Recognition of the toxin RelE3 by an antibody Fv

The Fv covered a helical surface of the toxin RelE3, where leucine, valine and phenylalanine side chains lay beside a charged stretch rich in glutamate.

Target sequence: MITCSYKKTFLKDLVNLPSVYRERIEKLVFEEIPEFDNIFGTLDIKKMRGYRDYYRIRVGKYRIGCKVESENRIIFYRVKSRDDIYKVFP

Starting Fv: VH: EVQLVESGGGLVQPGGSLRLSCAASGFTLSRKDMNWVRQAPGKGLEWVSWINKAGNEIYYADSVKGRFTISRDNAKNSLSLQMNSLRDEDTAVYYCARSRRYLYGFTIDVWGQGTTVTVSS VL: DIQMTQSPSSVSASVGDRVTITCRASQGIDKFLAWYQQKPGKAPKFLIYAASLLLSGVPSRFSGSGSGTDFTLTISSLQPEDFATYYCLQLFSTPWTFGGGTKVEIK

Structure prediction before any mutation:
Amino acid sequence: MITCSYKKTFLKDLVNLPSVYRERIEKLVFEEIPEFDNIFGTLDIKKMRGYRDYYRIRVGKYRIGCKVESENRIIFYRVKSRDDIYKVFP
Amino acid sequence: EVQLVESGGGLVQPGGSLRLSCAASGFTLSRKDMNWVRQAPGKGLEWVSWINKAGNEIYYADSVKGRFTISRDNAKNSLSLQMNSLRDEDTAVYYCARSRRYLYGFTIDVWGQGTTVTVSS
Amino acid sequence: DIQMTQSPSSVSASVGDRVTITCRASQGIDKFLAWYQQKPGKAPKFLIYAASLLLSGVPSRFSGSGSGTDFTLTISSLQPEDFATYYCLQLFSTPWTFGGGTKVEIK
């Protein structure tokens, strides 16, 4: 079980996604990830270079910027295209 | 394919009882909050009851409180509504409905086909 | 409890017309509002969540707007398959409450 928190900016980013990706990412972050045993199992997740606790999750051409505070606590910050995520996150 | 199939509807006299069932397929019921929604003939939709995924938090509409009991059996992937002390105004199509989390909280996303309850003397 | 007042109760319109349906909440519900379409003898179909976000597969002629207490569903160019009753649902607090419905009929 993973404790998930969501920044208001993350929610605003979701609004702007194409509907297919928005629905897929909503399912991932609100339904699937909270039920995982650990964050690093099946996700395409990588640590952001130069940062201790910041990661990105790959979903097609989109990236979810998040902070992993412990092995069972994650905070979702941003979701942008691969080209835009690094302009705003961390 | 996600499906909800209701059963157990029928004709019953006022003061009687019925138990509705809802069989879920294509998803794991224990991961979803569930609802009953009803619609009287020619009328609008009325939310009846909600139960959380764990089964330990339950709400009822005032019109059914004390008479109806929602329950779930996650091992059998099923939802139930026990309806007691039925009244004429309980006549409706009863829908089993799944909710899931979206932006801005939970929303009903999947509906069953409905089962008809007629309360008539 | 939050009351949802939906108007009009019915509308007669021609194919190609713009149809506007409103819901008003008795208190602020932010964007916690969904829209459903129901055809006779069928279960409701989920159209819009968060007041304005279309589900994938919903035609782009449907749009939703609003926040707080006043909400609108618009069909920009009515099609024959859009004959149905439309319901709003507030999801801000229990009990969750539907609007009274708006029946859209072709003339």

All structures and binding outcomes here came from computational prediction, and none was measured. Residues are numbered sequentially along each chain, not by an antibody convention. Each mutant was made from, and compared with, the best design so far, called the baseline.

1. Heavy-chain R101Q + light-chain S56N changed an arginine touching target F30 and E31 and a serine touching target V20 and E23. The calculation disfavored the pair. Q101 lost the backbone hydrogen bond to E31, N56 lost the side-chain bond to E23, and heavy-chain Y102 left target E26. Either mutation could have been responsible.

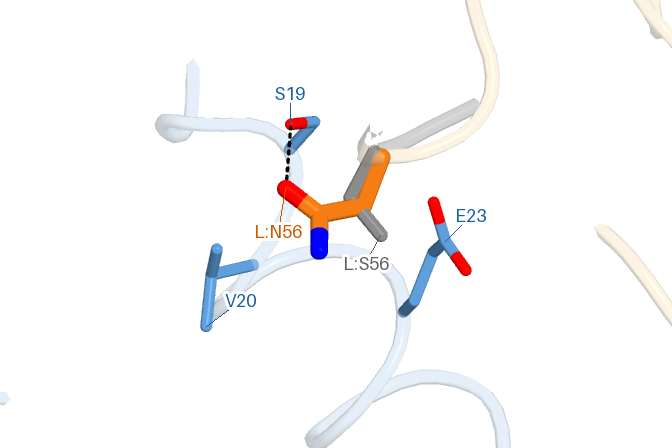
Light-chain S56N, with the old side chain gray, the new one orange, and target S19, V20 and E23 blue. These views use one predicted model apiece and draw its polar contacts as dashes; the discussion ignores those that don't recur across predictions.

2. Heavy-chain R101P replaced the same CDR-H3 arginine, which lay against target F30 and made a backbone hydrogen bond to E31. It was predicted to improve binding and became the baseline. Proline gave up that bond but rested against both residues, while heavy-chain K32 came near the similarly charged target K27. The ring may have stiffened the loop in a suitable shape.

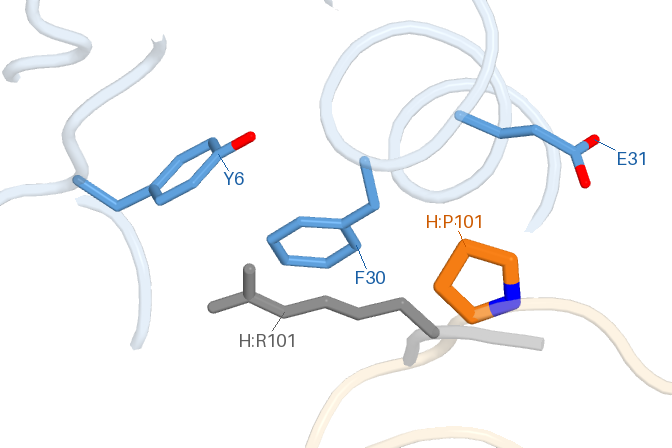
Heavy-chain R101P beside target Y6, F30 and E31.

3. Heavy-chain R100L + L103V altered two CDR-H3 residues. R100 lay against target K27, while L103 touched target L11, L14, V15 and F30 and made a backbone hydrogen bond to E26. The calculation strongly disfavored this mutant. No reliable binding arrangement emerged, and the two effects could not be separated.

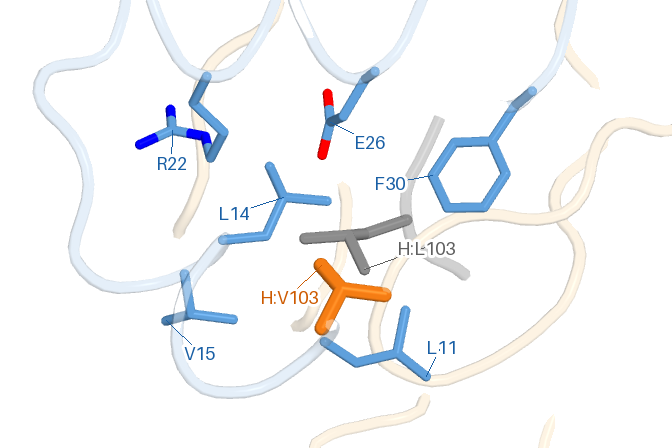
Heavy-chain L103V with target L11, L14, V15 and F30.

4. Heavy-chain R100W + L103I put an indole at the contact with target K27 and an isomer of leucine at the hydrophobic patch. Binding was predicted to be greatly impaired. The Fv could not be placed with confidence; lost charge, added bulk or altered branching might each have contributed.

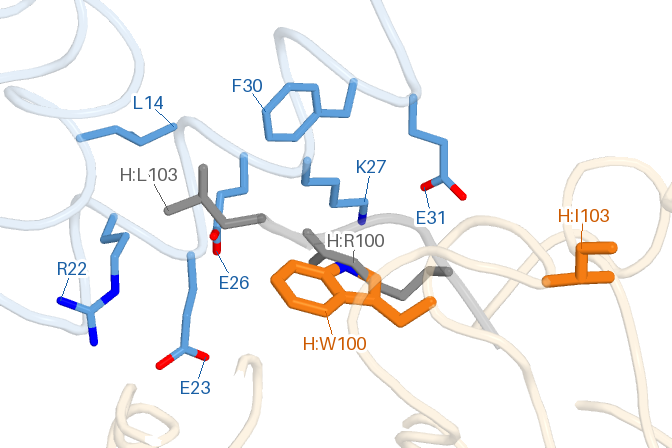
Heavy-chain R100W + L103I, overlaid on the earlier pose, with target L14, E26, K27 and F30.

5. Heavy-chain R100L changed only the arginine beside target K27. It was strongly disfavored by the calculation and left the complex poorly defined, so this mutation alone could have accounted for mutant 3. A long, positive side chain probably suited the surrounding target glutamates better than leucine did.

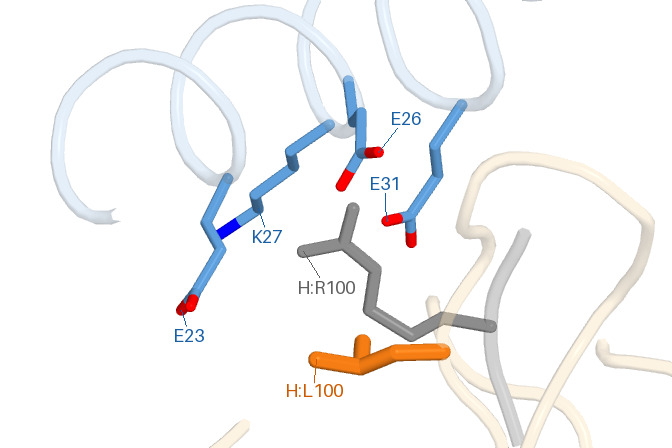
Heavy-chain R100L among target E23, E26, K27 and E31.

6. Light-chain Y49E + L55K replaced a framework tyrosine hydrogen-bonded to target R22 and E26 and a CDR-L2 leucine touching target E23. Together they were predicted to impair binding severely. No dependable pose remained. Glutamate may have been repelled by E26, although the lysine's part was unresolved.

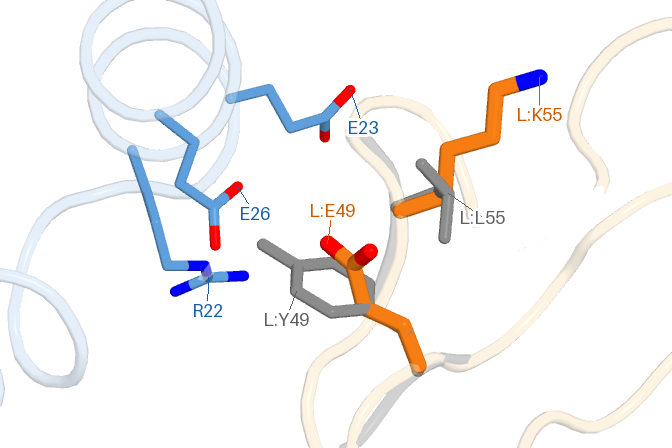
Light-chain Y49E + L55K, overlaid on the earlier pose, with target R22, E23 and E26.

7. Heavy-chain K32Y exchanged the CDR-H1 lysine that formed a salt bridge with target E31 and sat near target K27. The calculation disfavored it heavily and found no convincing complex. The salt bridge apparently mattered more than any relief from neighboring positive charges.

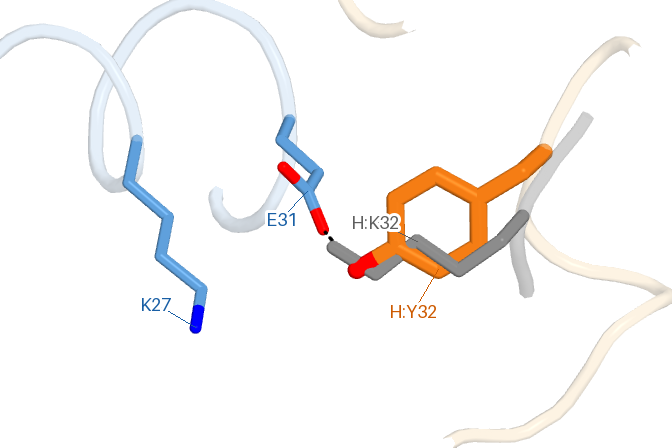
Heavy-chain K32Y near target K27 and E31.

8. Light-chain S56K lengthened a CDR-L2 residue that touched target S19 and V20 and held E23 through backbone and side-chain hydrogen bonds. The mutation was predicted to impair binding greatly, and the Fv's position became uncertain. Despite its negative charge, E23 seemed better served by a compact hydroxyl than by lysine.

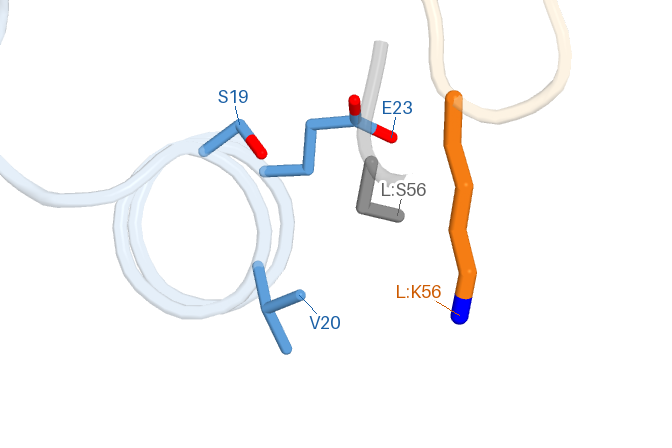
Light-chain S56K beside target S19, V20 and E23.

9. Heavy-chain L103V + light-chain L91V shortened the leucine on target L11, L14, V15 and F30 and a CDR-L3 leucine with no persistent target contact. Favored by the calculation, the pair became the baseline. V103 lost F30 but kept the other three and the backbone bond to target E26; V91 gained no lasting contact. Valine thus appeared to fit the patch, though neither mutation could be credited alone.

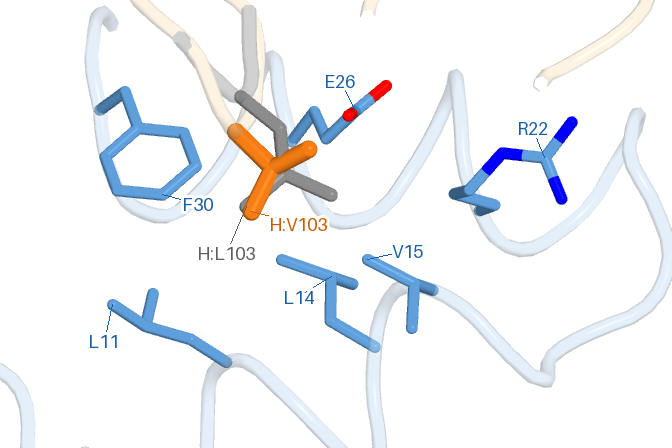
Heavy-chain L103V with target L11, L14, V15, E26 and F30.

10. Heavy-chain R100K replaced an arginine that now hydrogen-bonded to the backbone of target E23 as well as touching K27. Binding was predicted to be impaired. Lysine traded both contacts for a salt bridge with target E31, against which heavy-chain K32 no longer packed. Charge alone seemed insufficient without arginine's reach and hydrogen-bonding geometry.

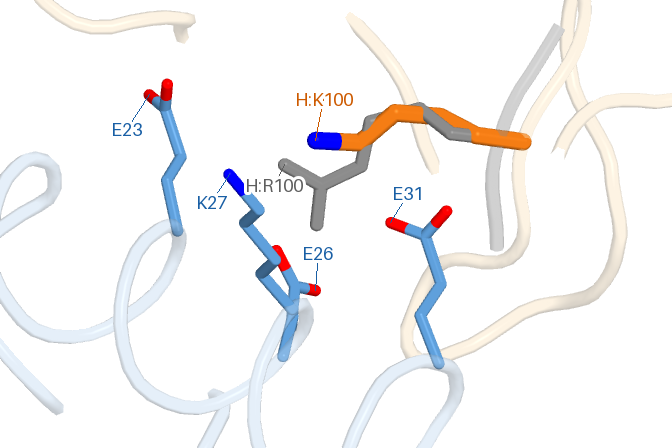
Heavy-chain R100K among target E23, E26, K27 and E31.

11. Heavy-chain V103R introduced a charge where valine met target L11, L14 and V15. The calculation strongly disfavored it and gave no trustworthy pose. That nonpolar patch probably offered little compensation for stripping water from a large, charged group.

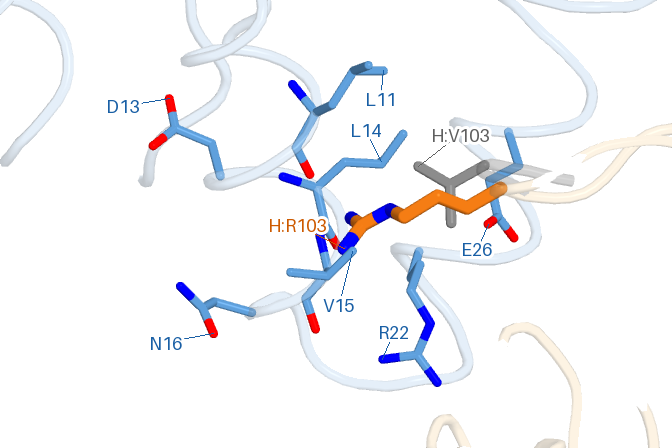
Heavy-chain V103R, overlaid on the earlier pose, with target L11, L14 and V15.

12. Heavy-chain V103I + light-chain W96Y enlarged the valine on that patch and replaced a CDR-L3 tryptophan lacking stable target contact. This combination was predicted to impair binding severely. I103 retained only target V15, losing even the backbone bond to E26, and heavy-chain R100 displaced K32 in packing against target E31. Isoleucine may have fitted poorly, or Y96 may have altered the loop's support.

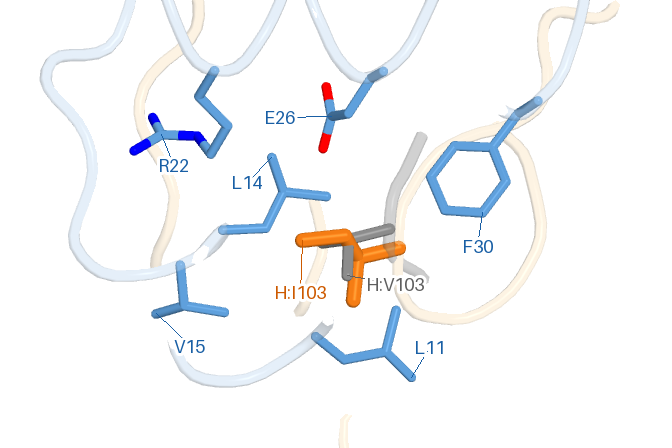
Heavy-chain V103I with target L11, L14, V15 and E26.

13. Heavy-chain T107N changed a CDR-H3 residue that had no consistent contact with the target. The calculation favored it, and it joined the baseline. Asparagine made no such contact either, so the interface contacts did not explain the gain.

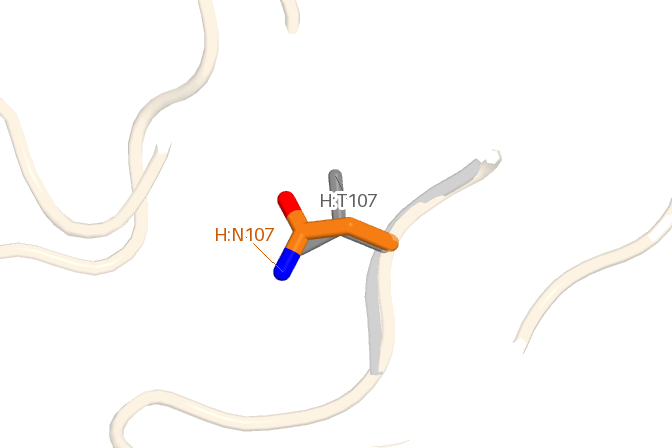
Heavy-chain T107N, with no target residue close enough to show.

14. Heavy-chain V103Y placed an aromatic ring where valine touched target L11, L14 and V15. A large impairment of binding was predicted. Tyrosine kept L11, V15 and the backbone bond to target E26 but lost L14, suggesting that it was too bulky to settle into the patch.

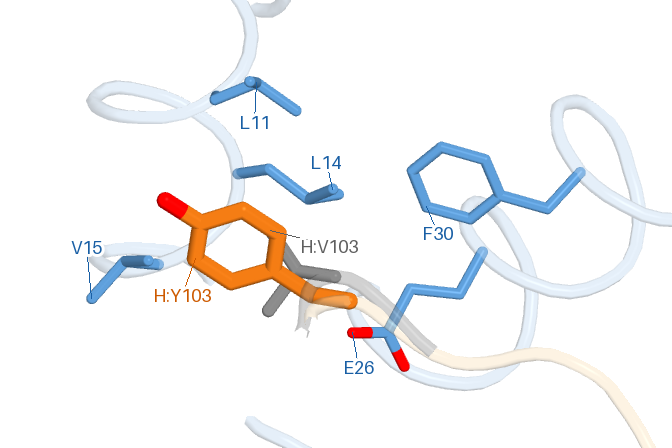
Heavy-chain V103Y with target L11, L14, V15, E26 and F30.

15. Light-chain Y49W replaced the tyrosine that lay against target E26 and hydrogen-bonded to both it and R22. The mutant was heavily disfavored by the calculation, with no well-defined complex. Aromatic character was apparently not enough, since tryptophan is larger and lacks a hydroxyl able to both donate and accept hydrogen bonds.

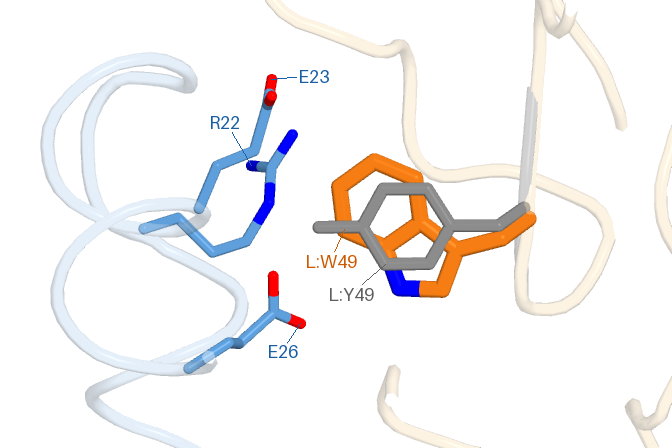
Light-chain Y49W, overlaid on the earlier pose, with target R22, E23 and E26.

16. Light-chain Y49D + L55H changed the tyrosine bridging target R22 and E26 and the leucine against target E23. The pair was predicted to impair binding greatly, and its placement was unreliable. Aspartate was probably too short and too acidic to replace tyrosine, though histidine may also have contributed.

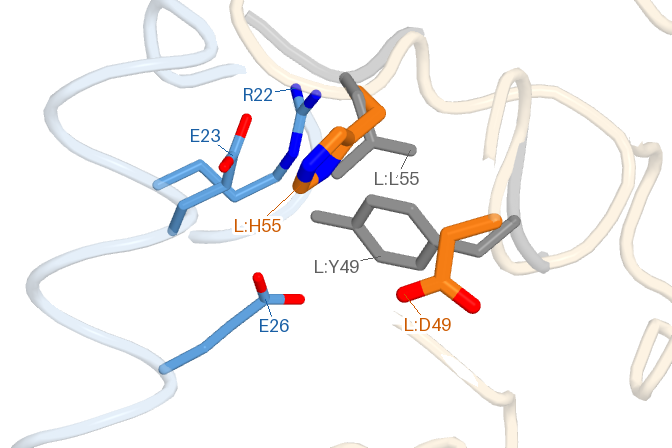
Light-chain Y49D + L55H, overlaid on the earlier pose, with target R22, E23 and E26.

17. Heavy-chain R100L was repeated in the current baseline, where arginine contacted target K27 and the E23 backbone. The calculation again disfavored it strongly and yielded no secure pose. Leucine's side chain offered neither charge nor hydrogen bonding, a deficit that the intervening mutations apparently did not offset.

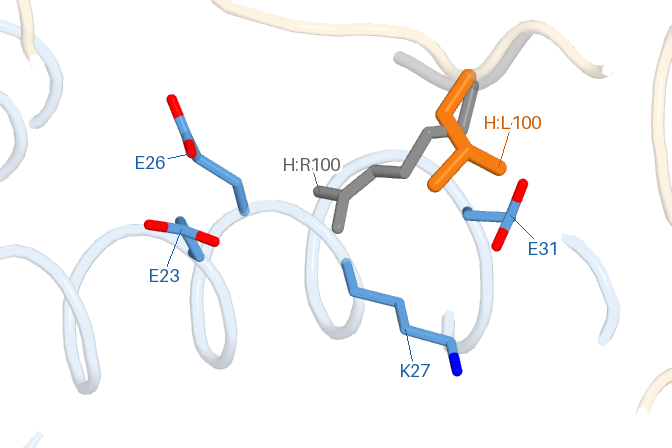
Heavy-chain R100L, overlaid on the earlier pose, with target E23, E26, K27 and E31.

18. Heavy-chain Y102R exchanged the CDR-H3 tyrosine resting against target E26. It was predicted to impair binding severely. R102 formed salt bridges with target E23 and E26, but heavy-chain R100 lost its bond to the E23 backbone and engaged target E31, where heavy-chain K32 lost packing. The new ion pairs probably did not repay this rearrangement.

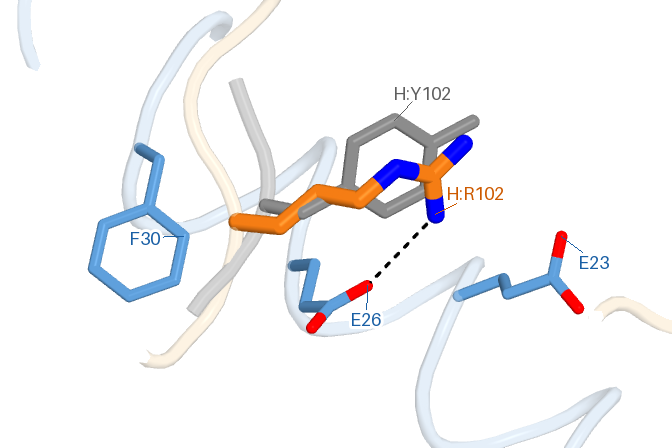
Heavy-chain Y102R beside target E23, E26 and F30.

The best design was mutant 13, carrying heavy-chain R101P + L103V + T107N and light-chain L91V. The calculation strongly favored it over the starting Fv and modelled its interface with confidence.

Final Fv: VH: EVQLVESGGGLVQPGGSLRLSCAASGFTLSRKDMNWVRQAPGKGLEWVSWINKAGNEIYYADSVKGRFTISRDNAKNSLSLQMNSLRDEDTAVYYCARSRPYVYGFNIDVWGQGTTVTVSS VL: DIQMTQSPSSVSASVGDRVTITCRASQGIDKFLAWYQQKPGKAPKFLIYAASLLLSGVPSRFSGSGSGTDFTLTISSLQPEDFATYYCLQVFSTPWTFGGGTKVEIK

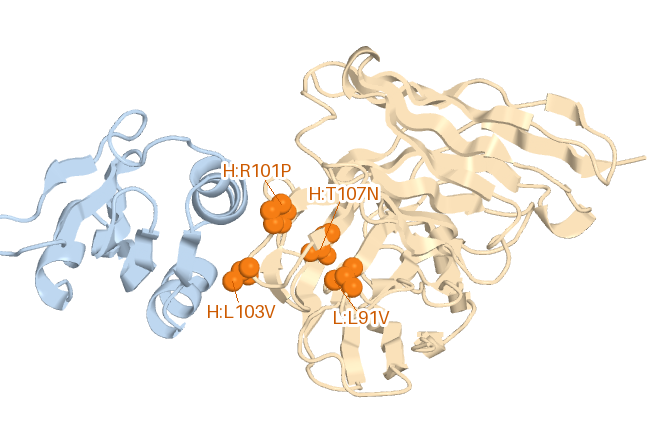
The final complex, with the target pale blue, the Fv pale orange, and side chains differing from the start as orange spheres.

At the target's L11, L14 and V15 patch, the predictions favored a compact aliphatic residue at heavy-chain 103, with valine in the best design, accompanied by light-chain V91. They also favored heavy-chain P101 against target F30 and E31 and, for unclear reasons, heavy-chain N107.

Along the charged stretch, they favored retaining heavy-chain R100 at target E23 and K27, heavy-chain K32 paired with target E31, and the ring of heavy-chain Y102 against target E26. Hydroxyl-bearing residues were preferred at light-chain Y49, for target R22 and E26, and light-chain S56, for target E23. The salt bridge from heavy-chain K53 to target E35 and the contacts of light-chain L53, L54 and L55 were never tested individually.

The predictions argued against bulky or charged residues on the hydrophobic patch, against replacing heavy-chain R100 even with lysine, and against adding positive charge merely because a target glutamate lay nearby.